# Swapping side chains on a minibinder against a halobacterial DUF7344 protein

The binder covered a mostly helical surface on a DUF7344 domain-containing protein from Halobacteria. One stretch near the target's N-terminus and another near its C-terminus presented leucines, bordered by acidic side chains and tyrosines.

Target sequence, possibly a single domain of the protein: MIMLDEQLDILSDARRRDLLLALSNETPRTVRTNTAAIQRTEERRDATRMYHIHLPKLEDCGYICWNKETERVTKGPKFAEIQPLLELVTEYEEEYLDSVSPCDSL

Starting binder, 91 residues: NNSEEEEEEELSEAELRELKNIMILLYELSEFAEKNPKAFEKILEIFSAEDIERLLRMYERNEKRFKRKFPGAADKLDDVIKFLRELLAAQ

The two are predicted to dock like this:
Amino acid sequence: MIMLDEQLDILSDARRRDLLLALSNETPRTVRTNTAAIQRTEERRDATRMYHIHLPKLEDCGYICWNKETERVTKGPKFAEIQPLLELVTEYEEEYLDSVSPCDSL
Amino acid sequence: NNSEEEEEEELSEAELRELKNIMILLYELSEFAEKNPKAFEKILEIFSAEDIERLLRMYERNEKRFKRKFPGAADKLDDVIKFLRELLAAQ
Repeated sequence: MIMLDEQLDILSDARRRDLLLALSNETPRTVRTNTAAIQRTEERRDATRMYHIHLPKLEDCGYICWNKETERVTKGPKFAEIQPLLELVTEYEEEYLDSVSPCDSL
Repeated sequence: NNSEEEEEEELSEAELRELKNIMILLYELSEFAEKNPKAFEKILEIFSAEDIERLLRMYERNEKRFKRKFPGAADKLDDVIKFLRELLAAQ
């Protein structure tokens, strides 16, 4: 019951969708989170968010397994549960490439 | 305001942002389902009637506060509520 709200929340972020889709196609994946060698750009900000927000959230839900030391990510025990919705959402993105629906407080 | 009319818990600022993020995804799914009957059927398979009812209740109860907090999303919220009602009717 709570699982659908959780899946919708997980898939509402593009970074999380991209990672889960990548794991569908190839696992394990290396997800770079160590910022020491990263230039000060959007890349460093993305790595920080991945480490503090996205990977912990995905792991807590059971959709991934994350080894912080090796920076490796694999499918978690619940990965199969989010896959049907993941596939539906990514199918939509492929068919409507420029269909960006802005939904902001502005 | 709907929070003044109810004994219900008031959503935190973080919970409202989560509700907005979910609404954006539901809006995108509604657009997909509008143009693809197979997508509508898949959504019905994934979403139980209980899940749809809970989502609908959450958005309806918080509609005024949501629109006040996120006025740029007001039209999309209306479309999402309509979509959830259509899904429930098809259950």

All structures and binding outcomes here were computed, and none was measured at the bench. Each design was made from the best binder so far, called the parent, and compared with it.

## Design 1: positions 18 and 47

With histidine in place of Glu18 and asparagine in place of Phe47, predicted binding fell far below the parent's. Glu18, in the binder's first helix, had sat near the like-charged target Asp9, while Phe47, in a loop, had rested against target Leu4 and Leu8. The variant could not be placed reliably on the target. Losing a hydrophobic ring was a plausible cause, but the paired swaps could not be separated.

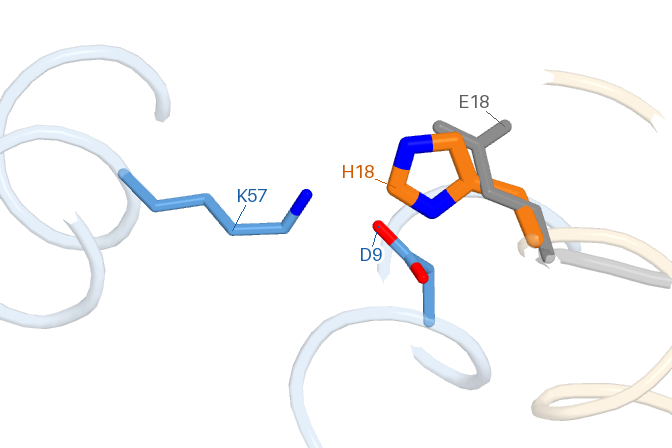
Histidine in place of Glu18 near target Asp9 and Lys57, with the old side chain gray, the new one orange and target residues blue. Dashes in these pictures mark polar contacts in a single prediction; the text goes by what most predictions agree on, which may be fewer bonds.

## Design 2: position 32

Binding was modelled for histidine in place of Phe32, which neither helped nor hurt. From the first helix, the phenylalanine had reached target Leu88, Glu91, Tyr92 and Glu95. The smaller, more polar ring kept only Tyr92, suggesting that this parent could spare the wider contact.

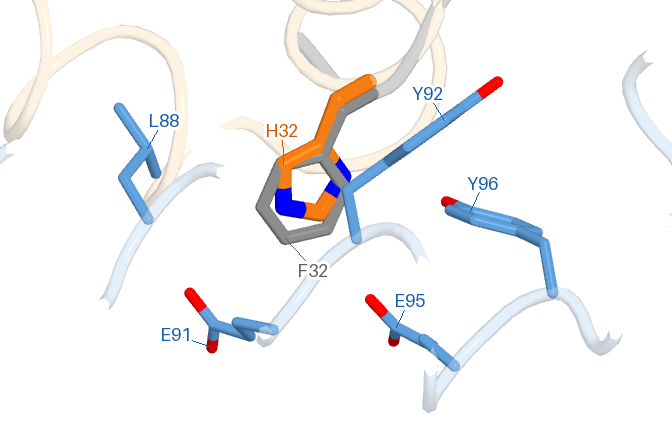
Histidine in place of Phe32, with target Leu88, Glu91, Tyr92, Glu95 and Tyr96.

## Design 3: position 35

With arginine in place of Lys35, predicted affinity held. The lysine, also in the first helix, had lain against target Tyr96, whereas arginine only grazed Tyr92, Glu95 and Tyr96. The swap preserved the positive charge and added no firm contact.

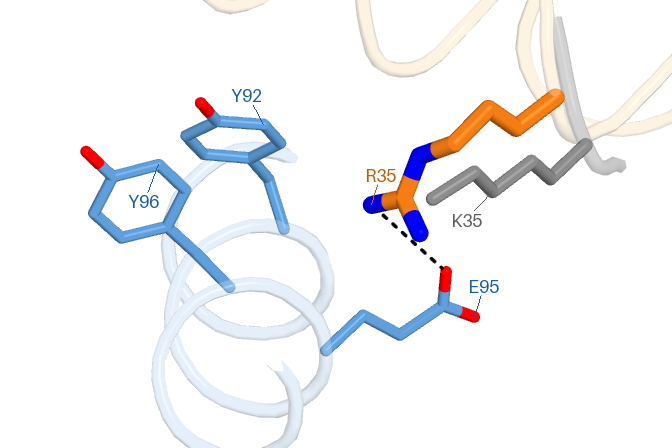
Arginine in place of Lys35, with target Tyr92, Glu95 and Tyr96.

## Design 4: positions 21 and 72

Arginine in place of Asn21, together with glutamate in place of Gly72, was flagged as probably neutral for predicted affinity. Position 21, in the first helix, brushed target Ser12 both before and after. Position 72, in the fourth helix, had no lasting target contact in either form. Elsewhere, binder Phe47 lost touch with target Leu8.

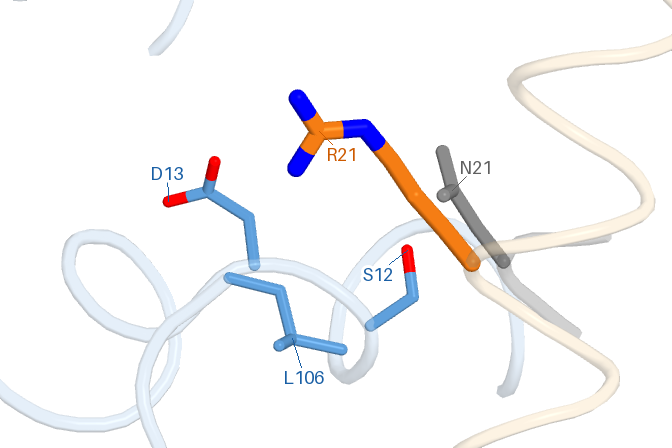
Arginine in place of Asn21, with target Ser12, Asp13 and Leu106.

## Design 5: position 32

The variant with arginine in place of Phe32 was predicted to bind less well than the parent. Where the ring had covered target Leu88, Tyr92 and neighboring glutamates, the model no longer settled on a dependable arrangement. A long, charged side chain may have been hard to accommodate beside the leucine and tyrosine, despite the nearby acids.

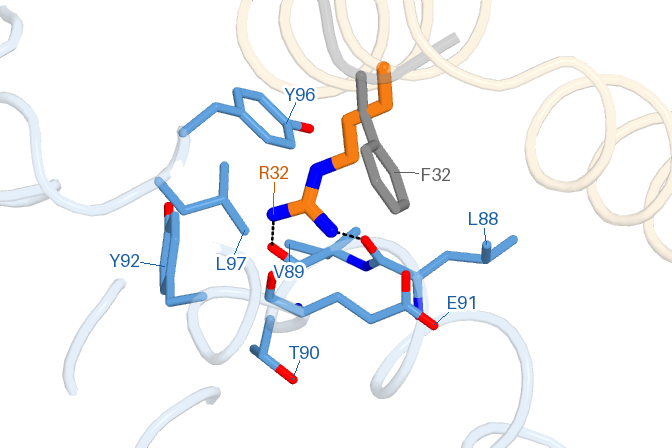
Arginine in place of Phe32, with target residues including Leu88, Glu91, Tyr92 and Tyr96.

## Design 6: position 47

Binding was computed for valine in place of Phe47, which weakened it. The ring had met target Leu4 and Leu8, and without it the binder's placement became uncertain. Valine is hydrophobic but short and branched, so greasiness alone was apparently not enough in this loop.

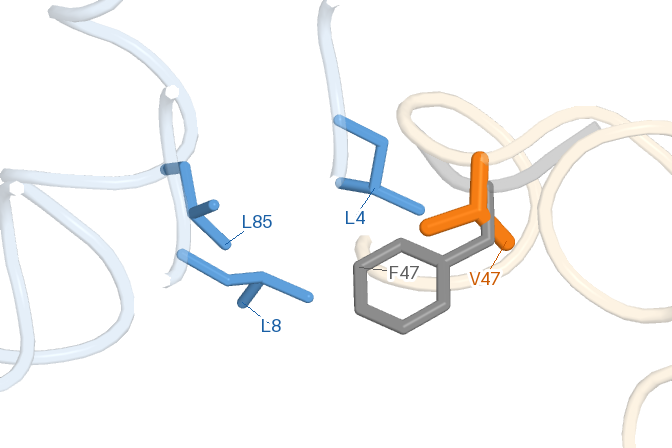
Valine in place of Phe47, with target Leu4, Leu8 and Leu85.

## Design 7: position 27

Phenylalanine in place of Tyr27 left expected affinity about where it was. Neither ring made steady contact with the target from this first-helix position, so removing the hydroxyl probably changed little at the interface.

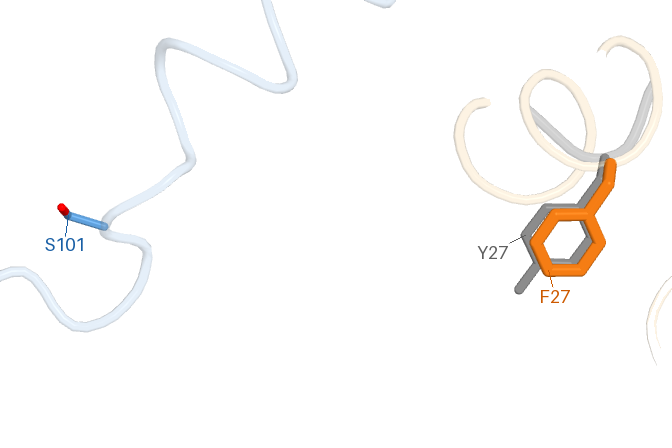
Phenylalanine in place of Tyr27, with target Ser101.

## Design 8: position 31

The flag on methionine in place of Glu31 was a likely lack of effect on modelled affinity. The glutamate, in the first helix, had hydrogen-bonded to target Tyr92, which methionine only skimmed. That bond appeared dispensable, perhaps because water can satisfy such polar groups equally well.

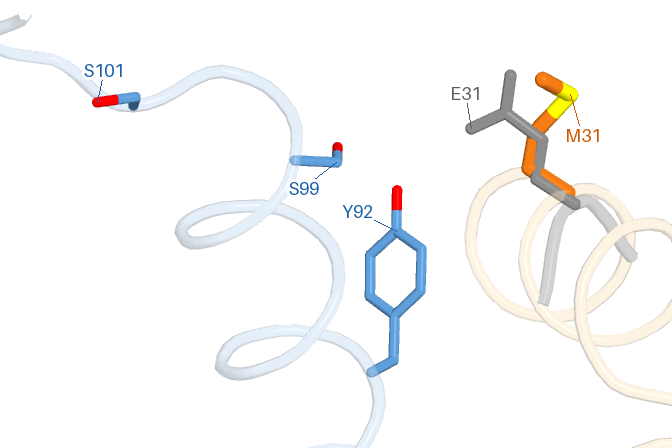
Methionine in place of Glu31, with target Tyr92, Ser99 and Ser101.

## Design 9: positions 28 and 42

The variant with phenylalanine in place of Glu28 and arginine in place of Lys42 outperformed the parent in predicted binding. Position 28, in the first helix, still lay against target Tyr92. Position 42, in the second, kept its contact with target Leu88 and its salt bridge to Glu91. The unchanged partners did not explain the gain. A ring may suit tyrosine better than a carboxylate does, and arginine offers a broader charged group, but neither swap was tested alone. This design became the parent.

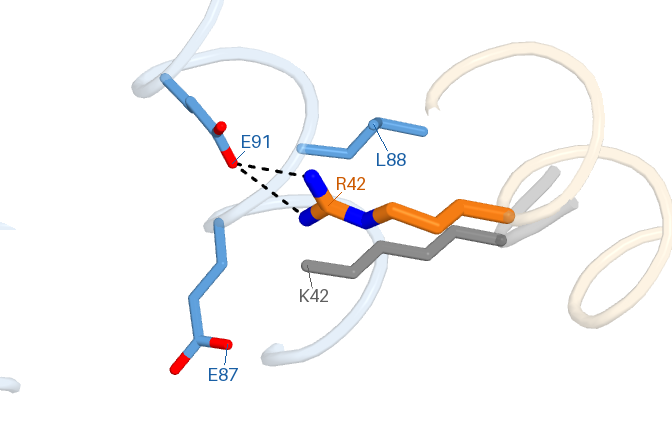
Arginine in place of Lys42, with target Glu87, Leu88 and Glu91.

## Design 10: position 18

Binding was evaluated for arginine in place of Glu18, which helped in the prediction. The glutamate had pressed against target Asp9, negative against negative. Arginine kept the contact and formed a salt bridge, so turning repulsion into attraction was the likely benefit. Although binder Asp51 lost a contact with target Ile2, the swap was carried forward.

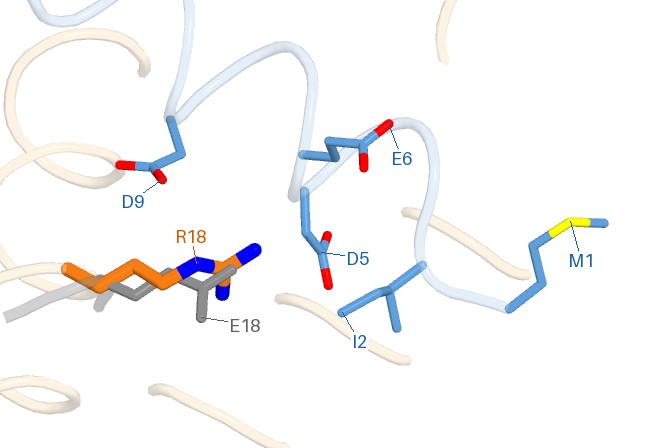
Arginine in place of Glu18, with target residues including Asp5, Glu6 and Asp9.

## Design 11: position 51

After serine was put in place of Asp51, computed affinity held steady. Both side chains touched target Leu4 from the third helix. Binder Ile22 lost its contact with target Asp5, and binder Arg54 lost its salt bridge to the same residue, at no evident net cost. The parent was kept.

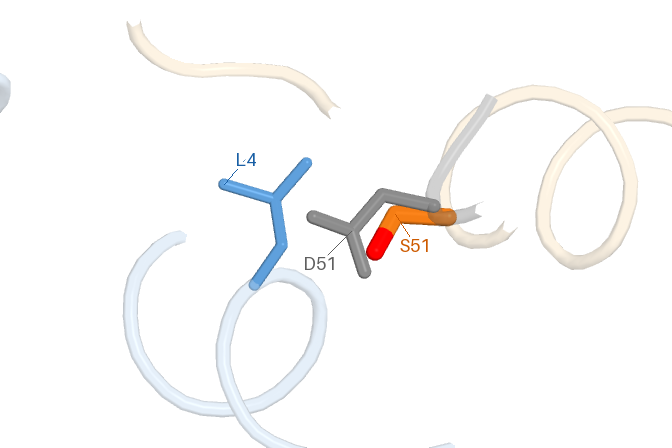
Serine in place of Asp51, with target Leu4.

## Design 12: position 29

Lysine in place of Leu29 was flagged for a large predicted loss of affinity. The leucine, in the first helix, had nestled against target Leu88, and the lysine variant found no trustworthy binding position. Burying a charge among hydrophobic side chains is costly, which probably accounted for the drop.

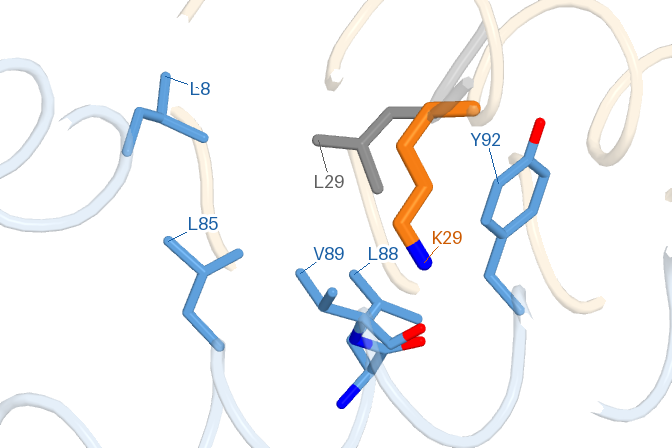
Lysine in place of Leu29, with target Leu8, Leu85, Leu88, Val89 and Tyr92.

## Design 13: position 21

With arginine in place of Asn21, the variant's predicted binding surpassed the parent's. Asparagine had only brushed target Asp9 and Ser12. Arginine formed a salt bridge with Asp9, and binder Arg18 gained another with target Asp5. These attractions seemed to outweigh the new side chain's proximity to the positive target Lys57.

The same swap had formed no bridge in design 4, where Glu72 accompanied it and the parent still carried Glu18. Its value therefore appeared to depend on context. This design became the parent.

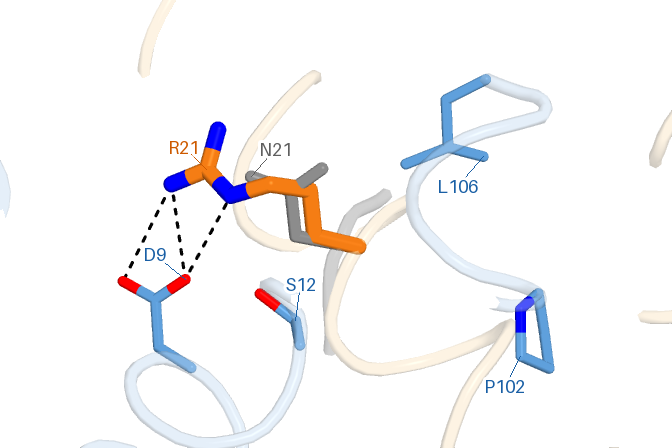
Arginine in place of Asn21, with target Asp9, Ser12, Pro102 and Leu106.

## Design 14: position 35

Binding was modelled on this parent for arginine in place of Lys35, which made no clear difference. Both side chains leaned on target Tyr96, suggesting that either long, basic residue could serve. Lysine stayed.

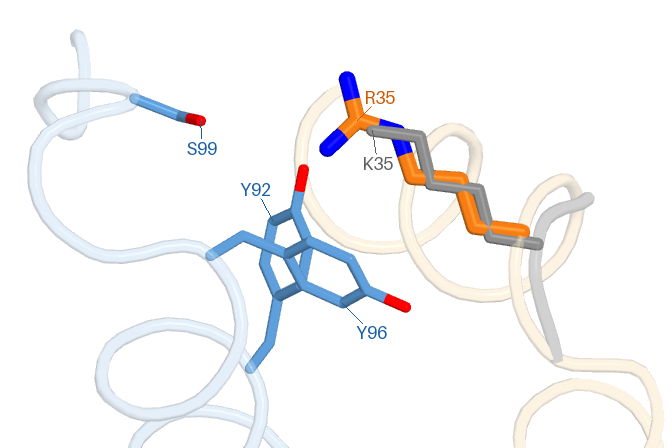
Arginine in place of Lys35, with target Tyr92, Tyr96 and Ser99.

## Design 15: position 32

As a result of histidine in place of Phe32, predicted affinity decreased. In this parent, phenylalanine touched target Leu88, Glu91, Tyr92 and Tyr96, while histidine retained only Leu88 and Tyr92. The swap had been tolerated in design 2 despite also shedding contacts, so lost contact alone did not explain the result. The polar ring may have fitted the altered interface less well.

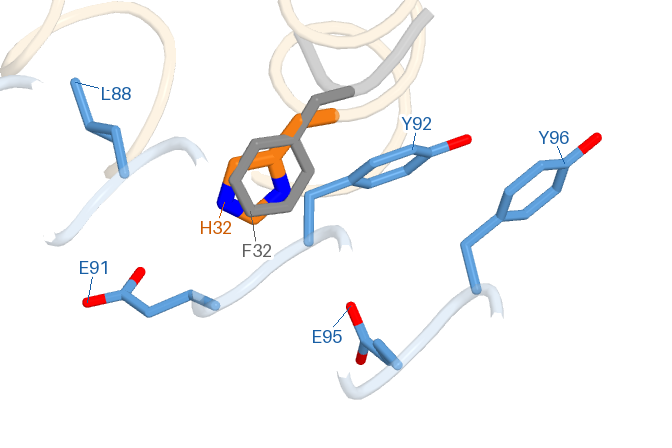
Histidine in place of Phe32, with target Leu88, Glu91, Tyr92, Glu95 and Tyr96.

## Design 16: position 47

The flag on methionine in place of Phe47 was a steep drop in expected affinity. Phenylalanine had rested on target Leu4, and with methionine no convincing complex emerged. Together with the valine result, this suggested that the loop needed the bulk and rigid shape of the ring.

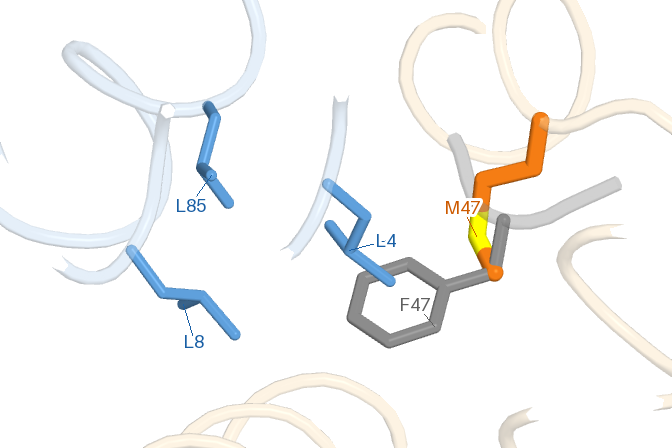
Methionine in place of Phe47, with target Leu4, Leu8 and Leu85.

## Design 17: position 28

The variant with isoleucine in place of Phe28 paralleled the parent in predicted binding. The ring's contact with target Tyr92 disappeared, and isoleucine found no steady partner. That argued against ring packing as the source of the gain in design 9, leaving the removal of Glu28 or the arrival of Arg42 as candidates. Phenylalanine was retained.

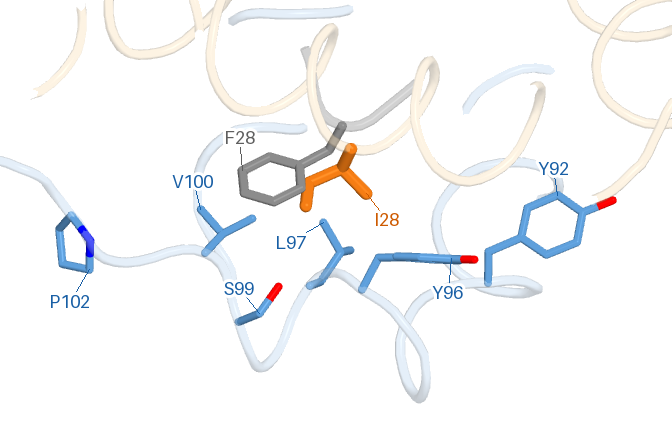
Isoleucine in place of Phe28, with target residues including Tyr92, Tyr96 and Pro102.

## Design 18: positions 21 and 32

Binding was computed for methionine in place of Arg21 plus leucine in place of Phe32, which hurt it badly. Methionine gave up the salt bridge to target Asp9 and lay against target Leu11 and Ser12 instead. Leucine kept only target Tyr92 from the ring's former patch. The binder shifted, and its Ile22 lost contact with target Asp5. Losing the bridge plausibly contributed, though the damage could not be assigned to either swap.

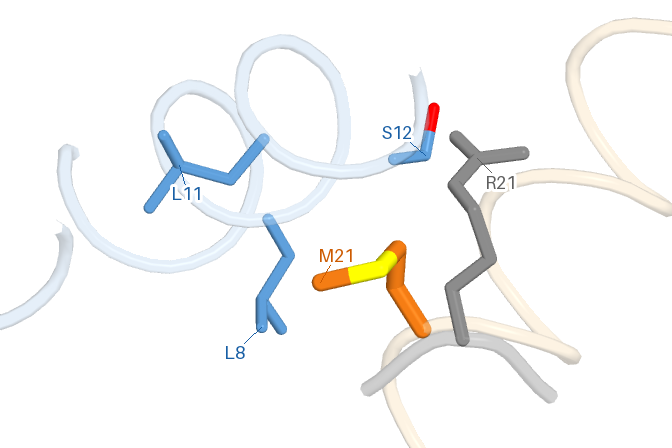
Methionine in place of Arg21, with target Leu8, Leu11 and Ser12 and the old binder overlaid on the new pose.

## Design 19: position 32

With alanine in place of Phe32, modelled affinity was about unchanged. Alanine touched target Tyr92 and Tyr96 but no longer Leu88 or Glu91. Meanwhile, binder Asn36 and Ala39 gained contact with target Tyr92, and binder Ile46 with target Leu88. Neighbors apparently compensated for the missing ring, which a small side chain may have allowed more readily than histidine or arginine. The parent was kept.

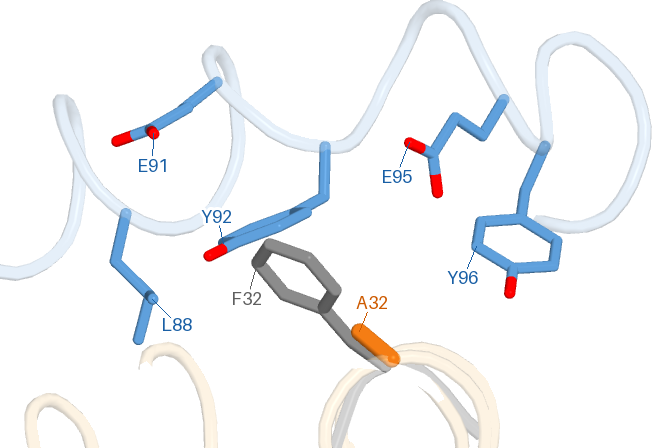
Alanine in place of Phe32, with target Leu88, Glu91, Tyr92, Glu95 and Tyr96.

## The best design

Design 13 was the best overall, carrying Arg18, Arg21, Phe28 and Arg42. It was predicted to bind far better than the starting binder, and its interface was modelled with confidence.

Final sequence: NNSEEEEEEELSEAELRRLKRIMILLYFLSEFAEKNPKAFERILEIFSAEDIERLLRMYERNEKRFKRKFPGAADKLDDVIKFLRELLAAQ

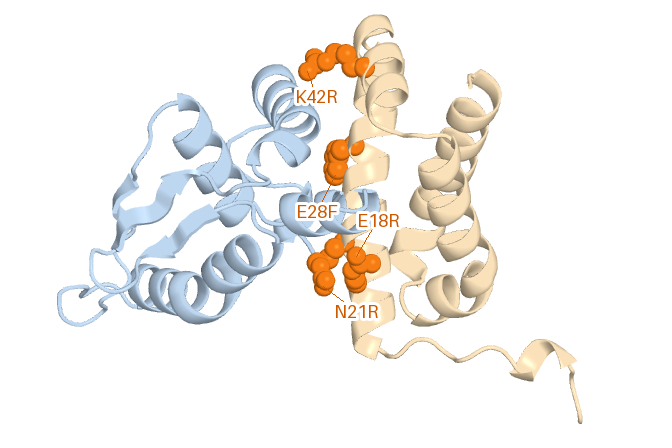
The final complex, with the target pale blue, the binder pale orange and side chains that differ from the start as orange spheres.

## What this target wants from a binder

The predictions favored a hydrophobic center over the target's leucines. Binder Leu29 against target Leu88 and binder Phe47 against target Leu4 were sensitive points, where a charge at 29 or a nonaromatic replacement at 47 was best avoided. Binder Ile22, Leu25, Leu26, Ile43, Ile46 and Leu55 completed this surface but were never varied.

Along the acidic border, the predictions favored positive charge: arginine at binder positions 18 and 21, facing target Asp5 and Asp9, rather than glutamate at 18. They also favored Arg42, bridging to target Glu91, combined with a hydrophobic residue at 28, although the separate contributions remained unresolved.

Near the target's tyrosines, the modelled requirements were looser. Binder position 32 accepted phenylalanine or alanine, while arginine was unfavorable and histidine unreliable. Positions 27, 31 and 35, like 51 at the other end of the interface, tolerated the swaps tried without any predicted gain.